The target is a bacterial protein containing a DUF2283 domain. The site of interest combines its N-terminal tail, neighboring strand residues and a helical stretch that mixes acidic and hydrophobic side chains.

Target sequence: MNNVRLNRLVRTESSEIYLIWRNNERVGQVDIHYAAGTIYATLLLEDDFAPEQEETLVAMIDEDIVSSYMPRFEREDFVVHVFRAEEIGRYTDPGMDMEDIEGFDFEDEDEEEED

The starting binder, a 121-residue nanobody: EVQLVESGGGLVQPGRSLTLSCAASGFTSDIILSTWYRQAPGKQRELVAFIVRGFTHYADSVKGRFTISRDNAKNSIYLQMNSLRPEDTALYYCAAIEYDRSTGEVSEYYWGQGTQVTVSS

This is the structural model for those sequences.
């Protein structure tokens, strides 16, 4: 779990998205939905994690994200689907300001060099 | 400084039991992951068991024979090994990861130096 960190990208009334970083590299994300007593999480891993590291990520999501966001949510179940996946594309609206991106959009930053 | 010190290894006959202990000291945050690994001569290190938030997991080769546990009051991690086989002969390592809930930071692996278990008739 060398220097793993979860950064929140989105929070709504019933959902959250966090990006997962290892050192300075994005290695995954988790999409969380709170519905009818069940918390559904889709954990997308973009790199290899040992079984114990994967379980540690699930424990971090359970204890520090879902328990802190909706403490009055009457949780009956927590379901996590884990995928090994690769981002193959990203599409945004034209002219979107990317200055607050959590650092995973490196090409926009590199393209701003005029040297 | 963070330290993990294994003990309890030794020479035992097949079918017997052994308890490994791992004493943890110097940790400033909660230990979220506690793991036992083993490495036999000429082989890659392999996972034996881990415990995270009370959830335990075991390698297929040791399921039903080994039990991992943690005593937070003693800051210690245990591996109870029953029905030992010659194939269990290895150097056994304890490993752990800290997690600081206030900052969200996860540590590197901390490793012990290992304790030898030899199962021979």
């Amino acid at each position: 779990m060398n220097n793993v960190r979860l950064n929140r990208l989105v929070r709504t009334e019933s959902s959250e998205i966090y990006l997962i970083w290892r050192n300075n590299e994005r290695v995954g994300q988790v999409d969380i939905h709170y519905a009818a007593g069940t918390i559904y999480a889709t954990l997308l891993l973009e790199d290899d994690f040992a079984p114990e590291q994967e379980e540690t990520l699930v424990a971090m999501i359970d204890e520090d994200i879902v328990s802190s966001y909706m403490p009055r949510f009457e949780r009956e179940d927590f379901v996590v689907h884990v995928f090994r996946a690769e981002e193959i594309g990203r599409y945004t609206d034209p002219g979107m300001d990317m200055e607050d991106i959590e650092g995973f959009d490196f090409e926009d930053e590199d393209e701003e060099e005029e040297d | 400084e963070v330290q993990l010190v294994e003990s309890g290894g030794g020479l035992v006959q097949p079918g017997r039991s052994l308890t490994l202990s791992c004493a943890a000291s110097g940790f400033t945050s909660d230990i979220i992951l506690s793991t036992w690994y083993r490495q036999a001569p000429g082989k890659q290190r392999e996972l034996v068991a881990f415990i995270v938030r009370g959830f335990t997991h075991y390698a297929d080769s040791v399921k039903g024979r080994f039990t991992i546990s943690r005593d937070n009051a003693k800051n210690s991690i245990y591996l109870q090994m029953n029905s030992l086989r010659p194939e269990d002969t290895a150097l056994y390592y304890c490993a752990a990861i800290e997690y600081d809930r206030s900052t969200g930071e996860v540590s590197e692996y901390y490793w012990g130096q290992g304790t030898q278990v030899t199962v021979s008739s």

Every structure here is a computed model, and every outcome is a prediction drawn from such models rather than a measurement. Residues are numbered sequentially along each chain, not by an antibody scheme. Each variant makes swaps in the running best, initially the starting nanobody, which has no reliable placement on the target.

## Variant 1

What happens with F to D at position 50, in the binder's CDR2 loop?

The variant scores below the start and is dropped. An aromatic ring gives way to a small acid, but neither design docks convincingly, so contacts cannot explain the result.

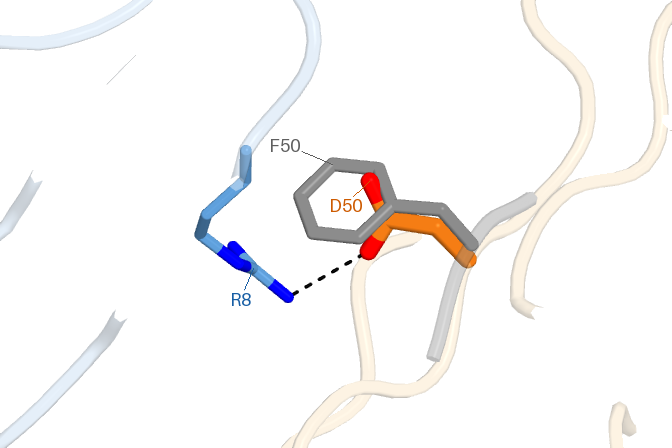
F to D at position 50 near target R8, with the old side chain gray, the new one orange and the target blue. Here and below, any dashes link polar atoms that lie close in one sampled model; some don't hold up in repeat predictions, and the text doesn't count them.

## Variant 2

How do F to Y at position 50 and R to K at position 53, both in CDR2, fare?

Predicted affinity is lower, so neither is kept. The swaps preserve a ring and a positive charge, but the binder's position remains too uncertain to interpret.

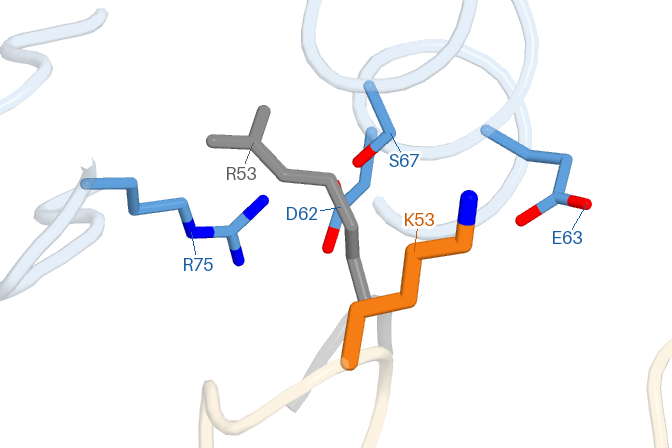
R to K at position 53, with target D62, E63, S67 and R75.

## Variant 3

What does E to W at position 105, in CDR3, do?

It is predicted to diminish binding, and the start stands. Trading an acid for a large aromatic side chain produces no well-defined interface.

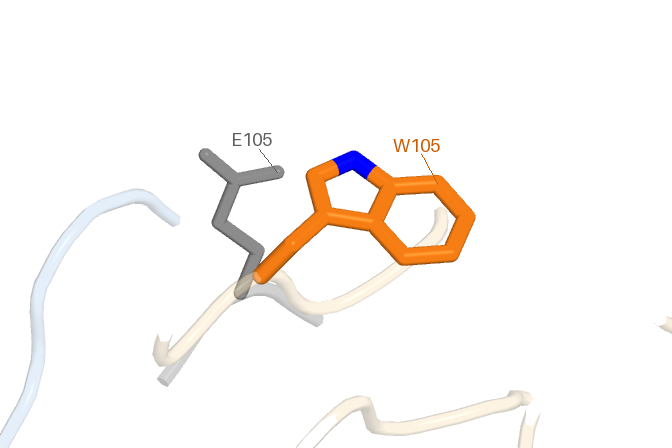
E to W at position 105, with no target residue near enough to draw.

## Variant 4

What about I to T at position 32, in CDR1, with G to K at position 104, in CDR3?

This pair scores below the start and is discarded. Both positions become more polar, and there are still no dependable contacts to compare.

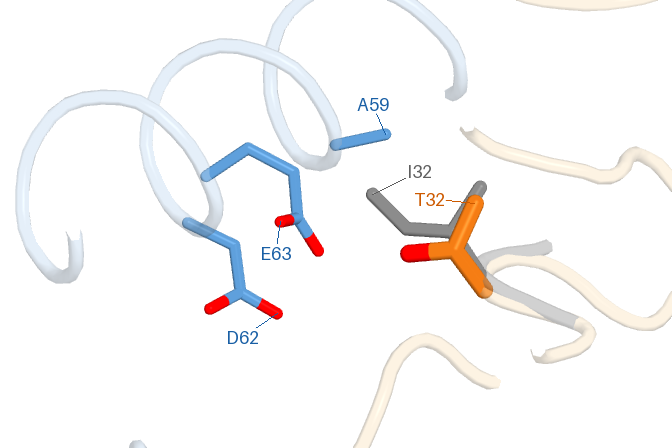
I to T at position 32, with target A59, D62 and E63.

## Variant 5

What follows from F to S at position 55, in CDR2, and G to Y at position 104, in CDR3?

Predicted affinity is far higher, and this becomes the running best. The binder now has a defined place on the target. Its Y104 packs against target L6, Y18 and I65, hydrogen bonds to S68, and pairs its backbone with that of L6. Binder S55 makes no consistent contact.

The tyrosine plausibly anchors CDR3 between strand and helix, its ring covering hydrophobic surface that glycine cannot. Because the swaps arrive together, though, removing F55 may also matter.

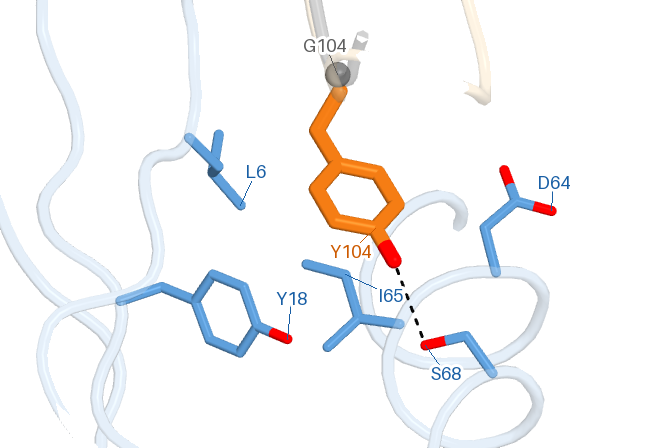
G to Y at position 104, with target L6, Y18, I65 and S68.

## Variant 6

How does the design respond to Y to G at position 104 and E to D at position 108, both in CDR3?

It scores far below the running best and is dropped. Its placement becomes uncertain again. Glycine removes the ring that lay against target L6, Y18 and I65, while aspartate shortens a residue that made a backbone hydrogen bond with target N3. Losing the ring seems the likelier cause, although it is not tested alone.

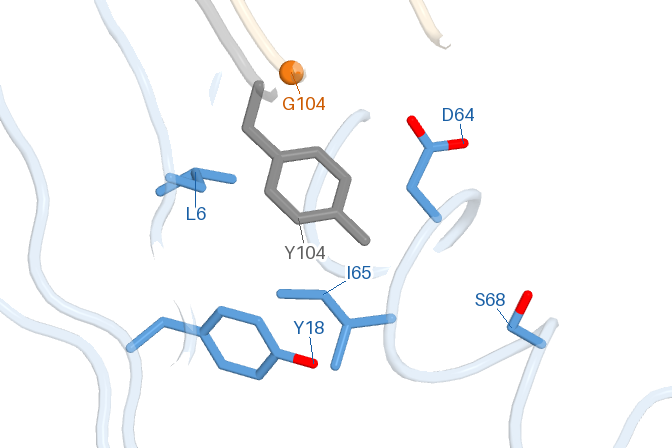
Y to G at position 104, with target L6, Y18, I65 and S68.

## Variant 7

What comes of S to D at position 102 and S to K at position 107, both in CDR3?

Predicted affinity is much lower, and both serines stay. Binder S102 had no persistent contact and S107 only grazed target M1, N2 and N3, so lost contacts hardly explain why the variant no longer docks reliably. The larger, charged residues might disturb the loop's shape.

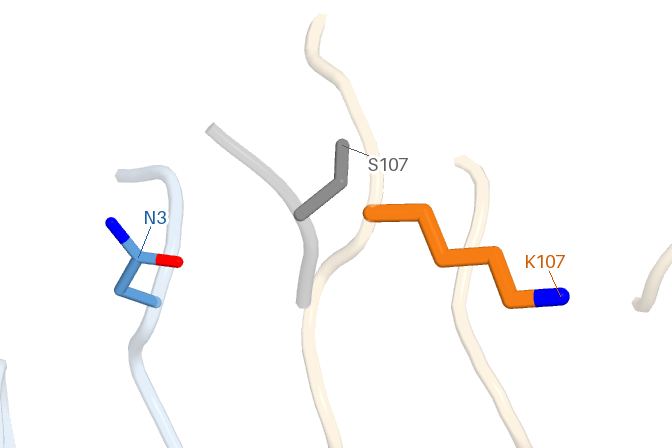
S to K at position 107, with target N3.

## Variant 8

What is the effect of I to W at position 32, in CDR1, and V to K at position 52, in CDR2?

The pair is predicted to diminish binding sharply and is set aside. Binder I32 rested against target T56 and M60, and V52 against T56; afterward no clear arrangement emerges. A bulky ring or a long, charged chain may fit poorly where compact hydrophobic residues met the helix.

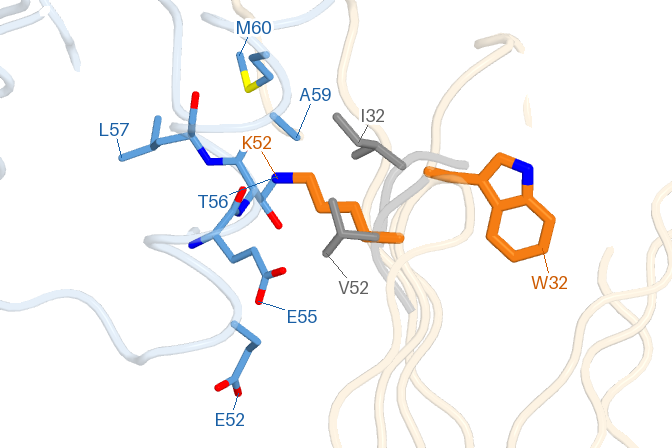
I to W at position 32 and V to K at position 52, with target E55, T56, A59 and M60.

## Variant 9

Where do Y to N at position 104 and S to R at position 107, both in CDR3, leave the design?

It scores far below the running best, with no settled interface, and is not kept. Asparagine can hydrogen bond but probably cannot replace the ring against target L6, Y18 and I65. Arginine also adds bulk and charge where serine brushed the target's tail, so either swap could be responsible.

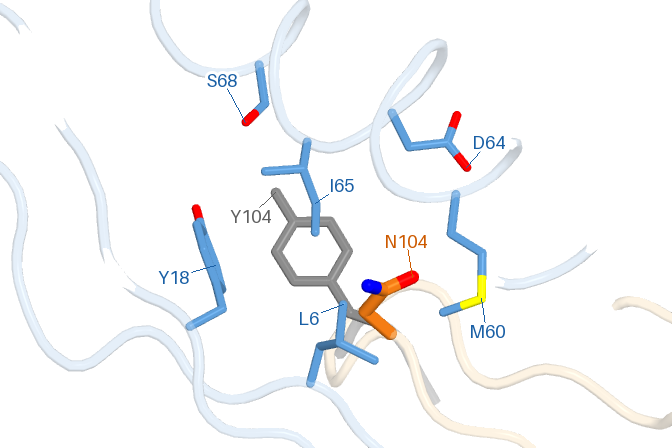
Y to N at position 104, with target L6, Y18, M60 and I65.

## Variant 10

What happens with I to H at position 32, in CDR1, and I to F at position 97, in CDR3?

Predicted affinity is far lower, so both isoleucines remain. Binder I32 contacted target T56 and M60, and I97 contacted M1, whereas the variant cannot be placed with confidence. Flat rings may suit these spaces less well than branched aliphatic chains.

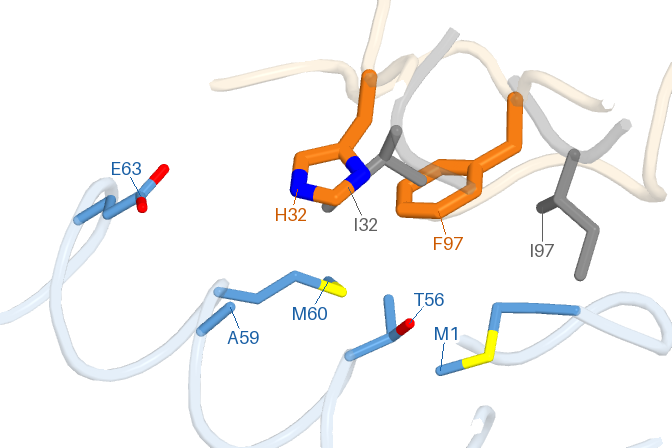
I to H at position 32 and I to F at position 97, with target M1, T56 and M60.

## Variant 11

How does R to L at position 53, in CDR2, fare?

It scores about level with the running best, which keeps its arginine. Binder R53 packs against target E63 and forms salt bridges with E63 and D64. Leucine gives up the bridges and lies against A59 and E63, while binder framework residue Y37 gains packing with target E52. The new packing may offset the lost charge pairs, which often contribute little when exposed to water.

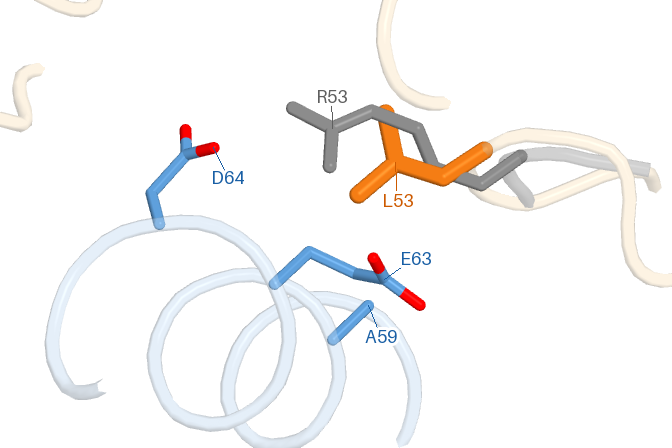
R to L at position 53, with target A59, E63 and D64.

## Variant 12

What about R to K at position 101 and V to P at position 106, both in CDR3?

Together they are predicted to diminish binding greatly, and neither is retained. Binder R101 formed a salt bridge with target D64, while V106 packed against target M1, V4 and M60 and paired backbones with V4. The variant has no trustworthy placement. Proline lacks a backbone NH and could break that strand-like pairing, though lysine may also be an imperfect substitute for arginine.

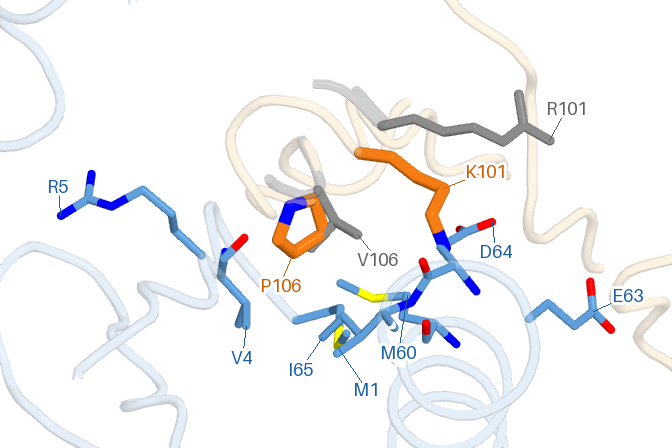
R to K at position 101 and V to P at position 106, with target M1, V4, M60 and D64.

## Variant 13

What do Y to N at position 104 and Y to W at position 109, both in CDR3, produce?

Predicted affinity is much lower, and the running best is unchanged. The modeled interface loses its definition. Asparagine again removes the ring between target strand and helix. Tryptophan may also fit poorly where binder Y109 touched target M1 and Q53 and hydrogen bonded to Q53.

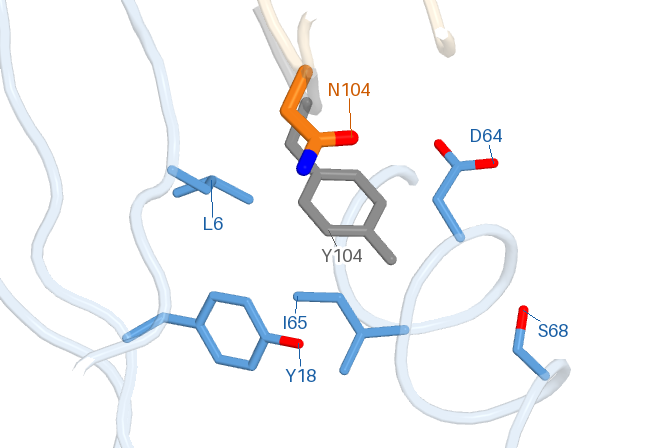
Y to N at position 104, with target L6, Y18, I65 and S68.

## Variant 14

How do I to L at position 32, in CDR1, and Y to F at position 109, in CDR3, compare with the running best?

The variant scores far below it and is dropped. Although both swaps are conservative, no reliable docking survives. Phenylalanine lacks the hydroxyl that presumably bonded to target Q53, and leucine branches differently beside target T56 and M60. The contacts do not readily explain so large a fall.

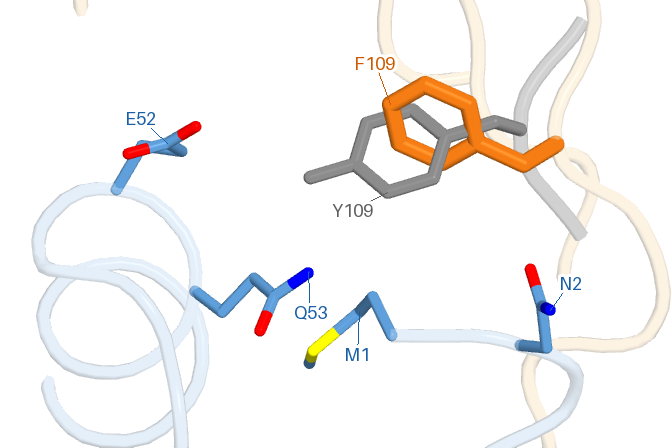
Y to F at position 109, with target M1, N2, E52 and Q53.

## Variant 15

What does V to L at position 106, in CDR3, do?

It is predicted to boost binding and joins the running best. Leucine keeps valine's contacts with target M1, V4 and M60 and also reaches T56 and L57. Its backbone now hydrogen bonds with target N3 as well as V4. The longer side chain probably fills the hydrophobic space between strand and helix more completely, outweighing the loss of binder Y109's hydrogen bond to target Q53.

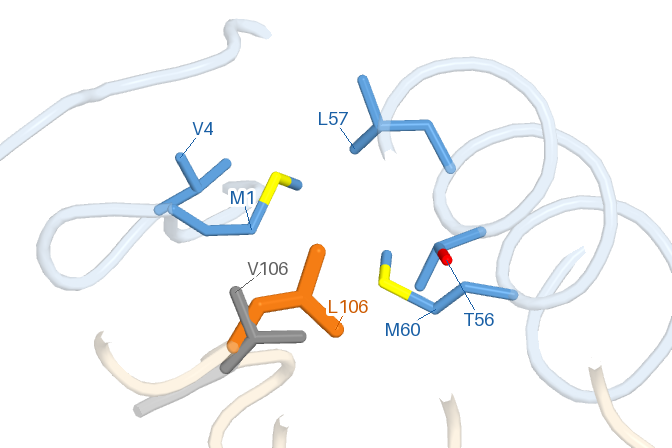
V to L at position 106, with target M1, V4, T56, L57 and M60.

## Variant 16

What results from E to W at position 105 and E to D at position 108, both in CDR3?

The variant scores above the running best and replaces it. Binder E105 packed against target R5, whereas W105 only skims N3, V4 and R5. Position 108 brushes the target's tail both before and after. Elsewhere, binder Y109 regains its hydrogen bond to target Q53, and L106 loses its packing with target M60.

These contacts offer no clear explanation, and neither swap can take sole credit. The same tryptophan lowered predicted affinity in variant 3, so its effect may depend on the surrounding sequence.

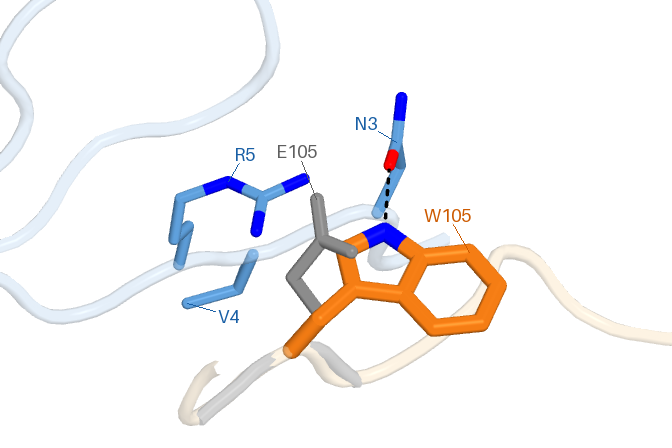
E to W at position 105, with target N3, V4 and R5.

## Variant 17

What does R to L at position 53, in CDR2, do in this background?

Predicted affinity is essentially unchanged, and R53 stays. Leucine again exchanges the salt bridges to target E63 and D64 for contact with A59, still touching E63, while binder Y37 gains packing with target E52. The repeat suggests a roughly even trade.

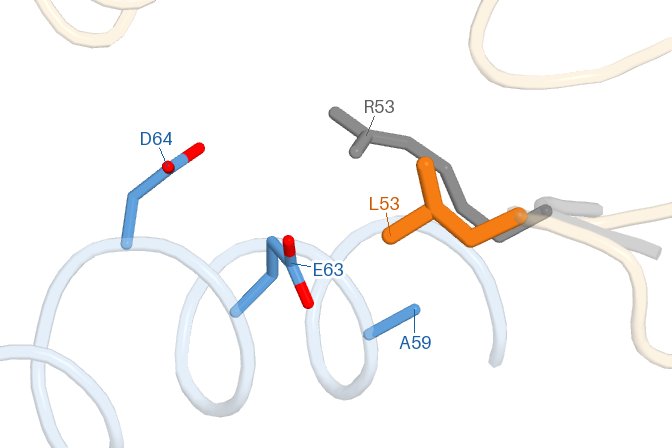
R to L at position 53, with target A59, E63 and D64.

## What the predictions favor

The best design overall is variant 16, which scores far above the start and has a confidently modeled interface. It carries F to S at position 55, G to Y at position 104, E to W at position 105, V to L at position 106 and E to D at position 108.

Final sequence: EVQLVESGGGLVQPGRSLTLSCAASGFTSDIILSTWYRQAPGKQRELVAFIVRGSTHYADSVKGRFTISRDNAKNSIYLQMNSLRPEDTALYYCAAIEYDRSTYWLSDYYWGQGTQVTVSS

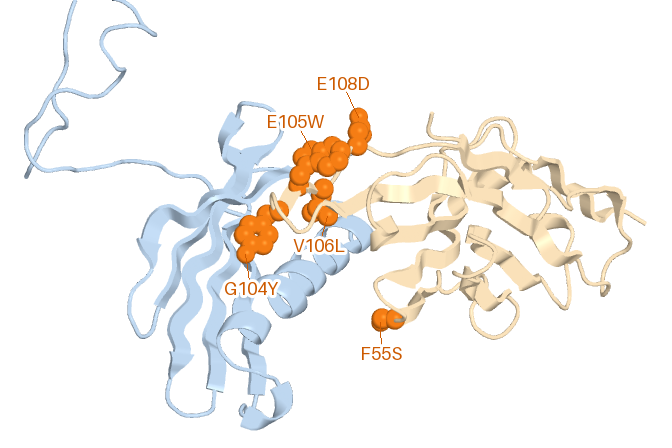
The final complex, with the target pale blue, the binder pale orange and side chains that differ from the start as orange spheres.

The predictions favor a CDR3 that pairs its backbone with target V4 and L6 while setting hydrophobic side chains between strand and helix. That means tyrosine at position 104, against target L6, Y18, M60 and I65, and leucine in preference to valine at position 106, against target V4, T56 and L57. Polar contacts flank them: binder Y99 and R101 engage target D64, and binder Y109 bonds to target Q53.

Along the helix, binder I32 meets target T56, while binder L33, Y37, L47, F50, V52 and H57 gather around target E52 and E55, though several of these are never varied. Position 53 does about equally well with arginine or leucine.

The swaps to avoid are inferred from pairs, so each is a suspect only: glycine or asparagine at binder position 104, proline at 106, added charge at 52, 102 or 107, and replacements for I32, I97, R101 or Y109. The predictions favor preserving these shapes and the backbone pairing, with a little more hydrophobic reach between the target's strand and helix.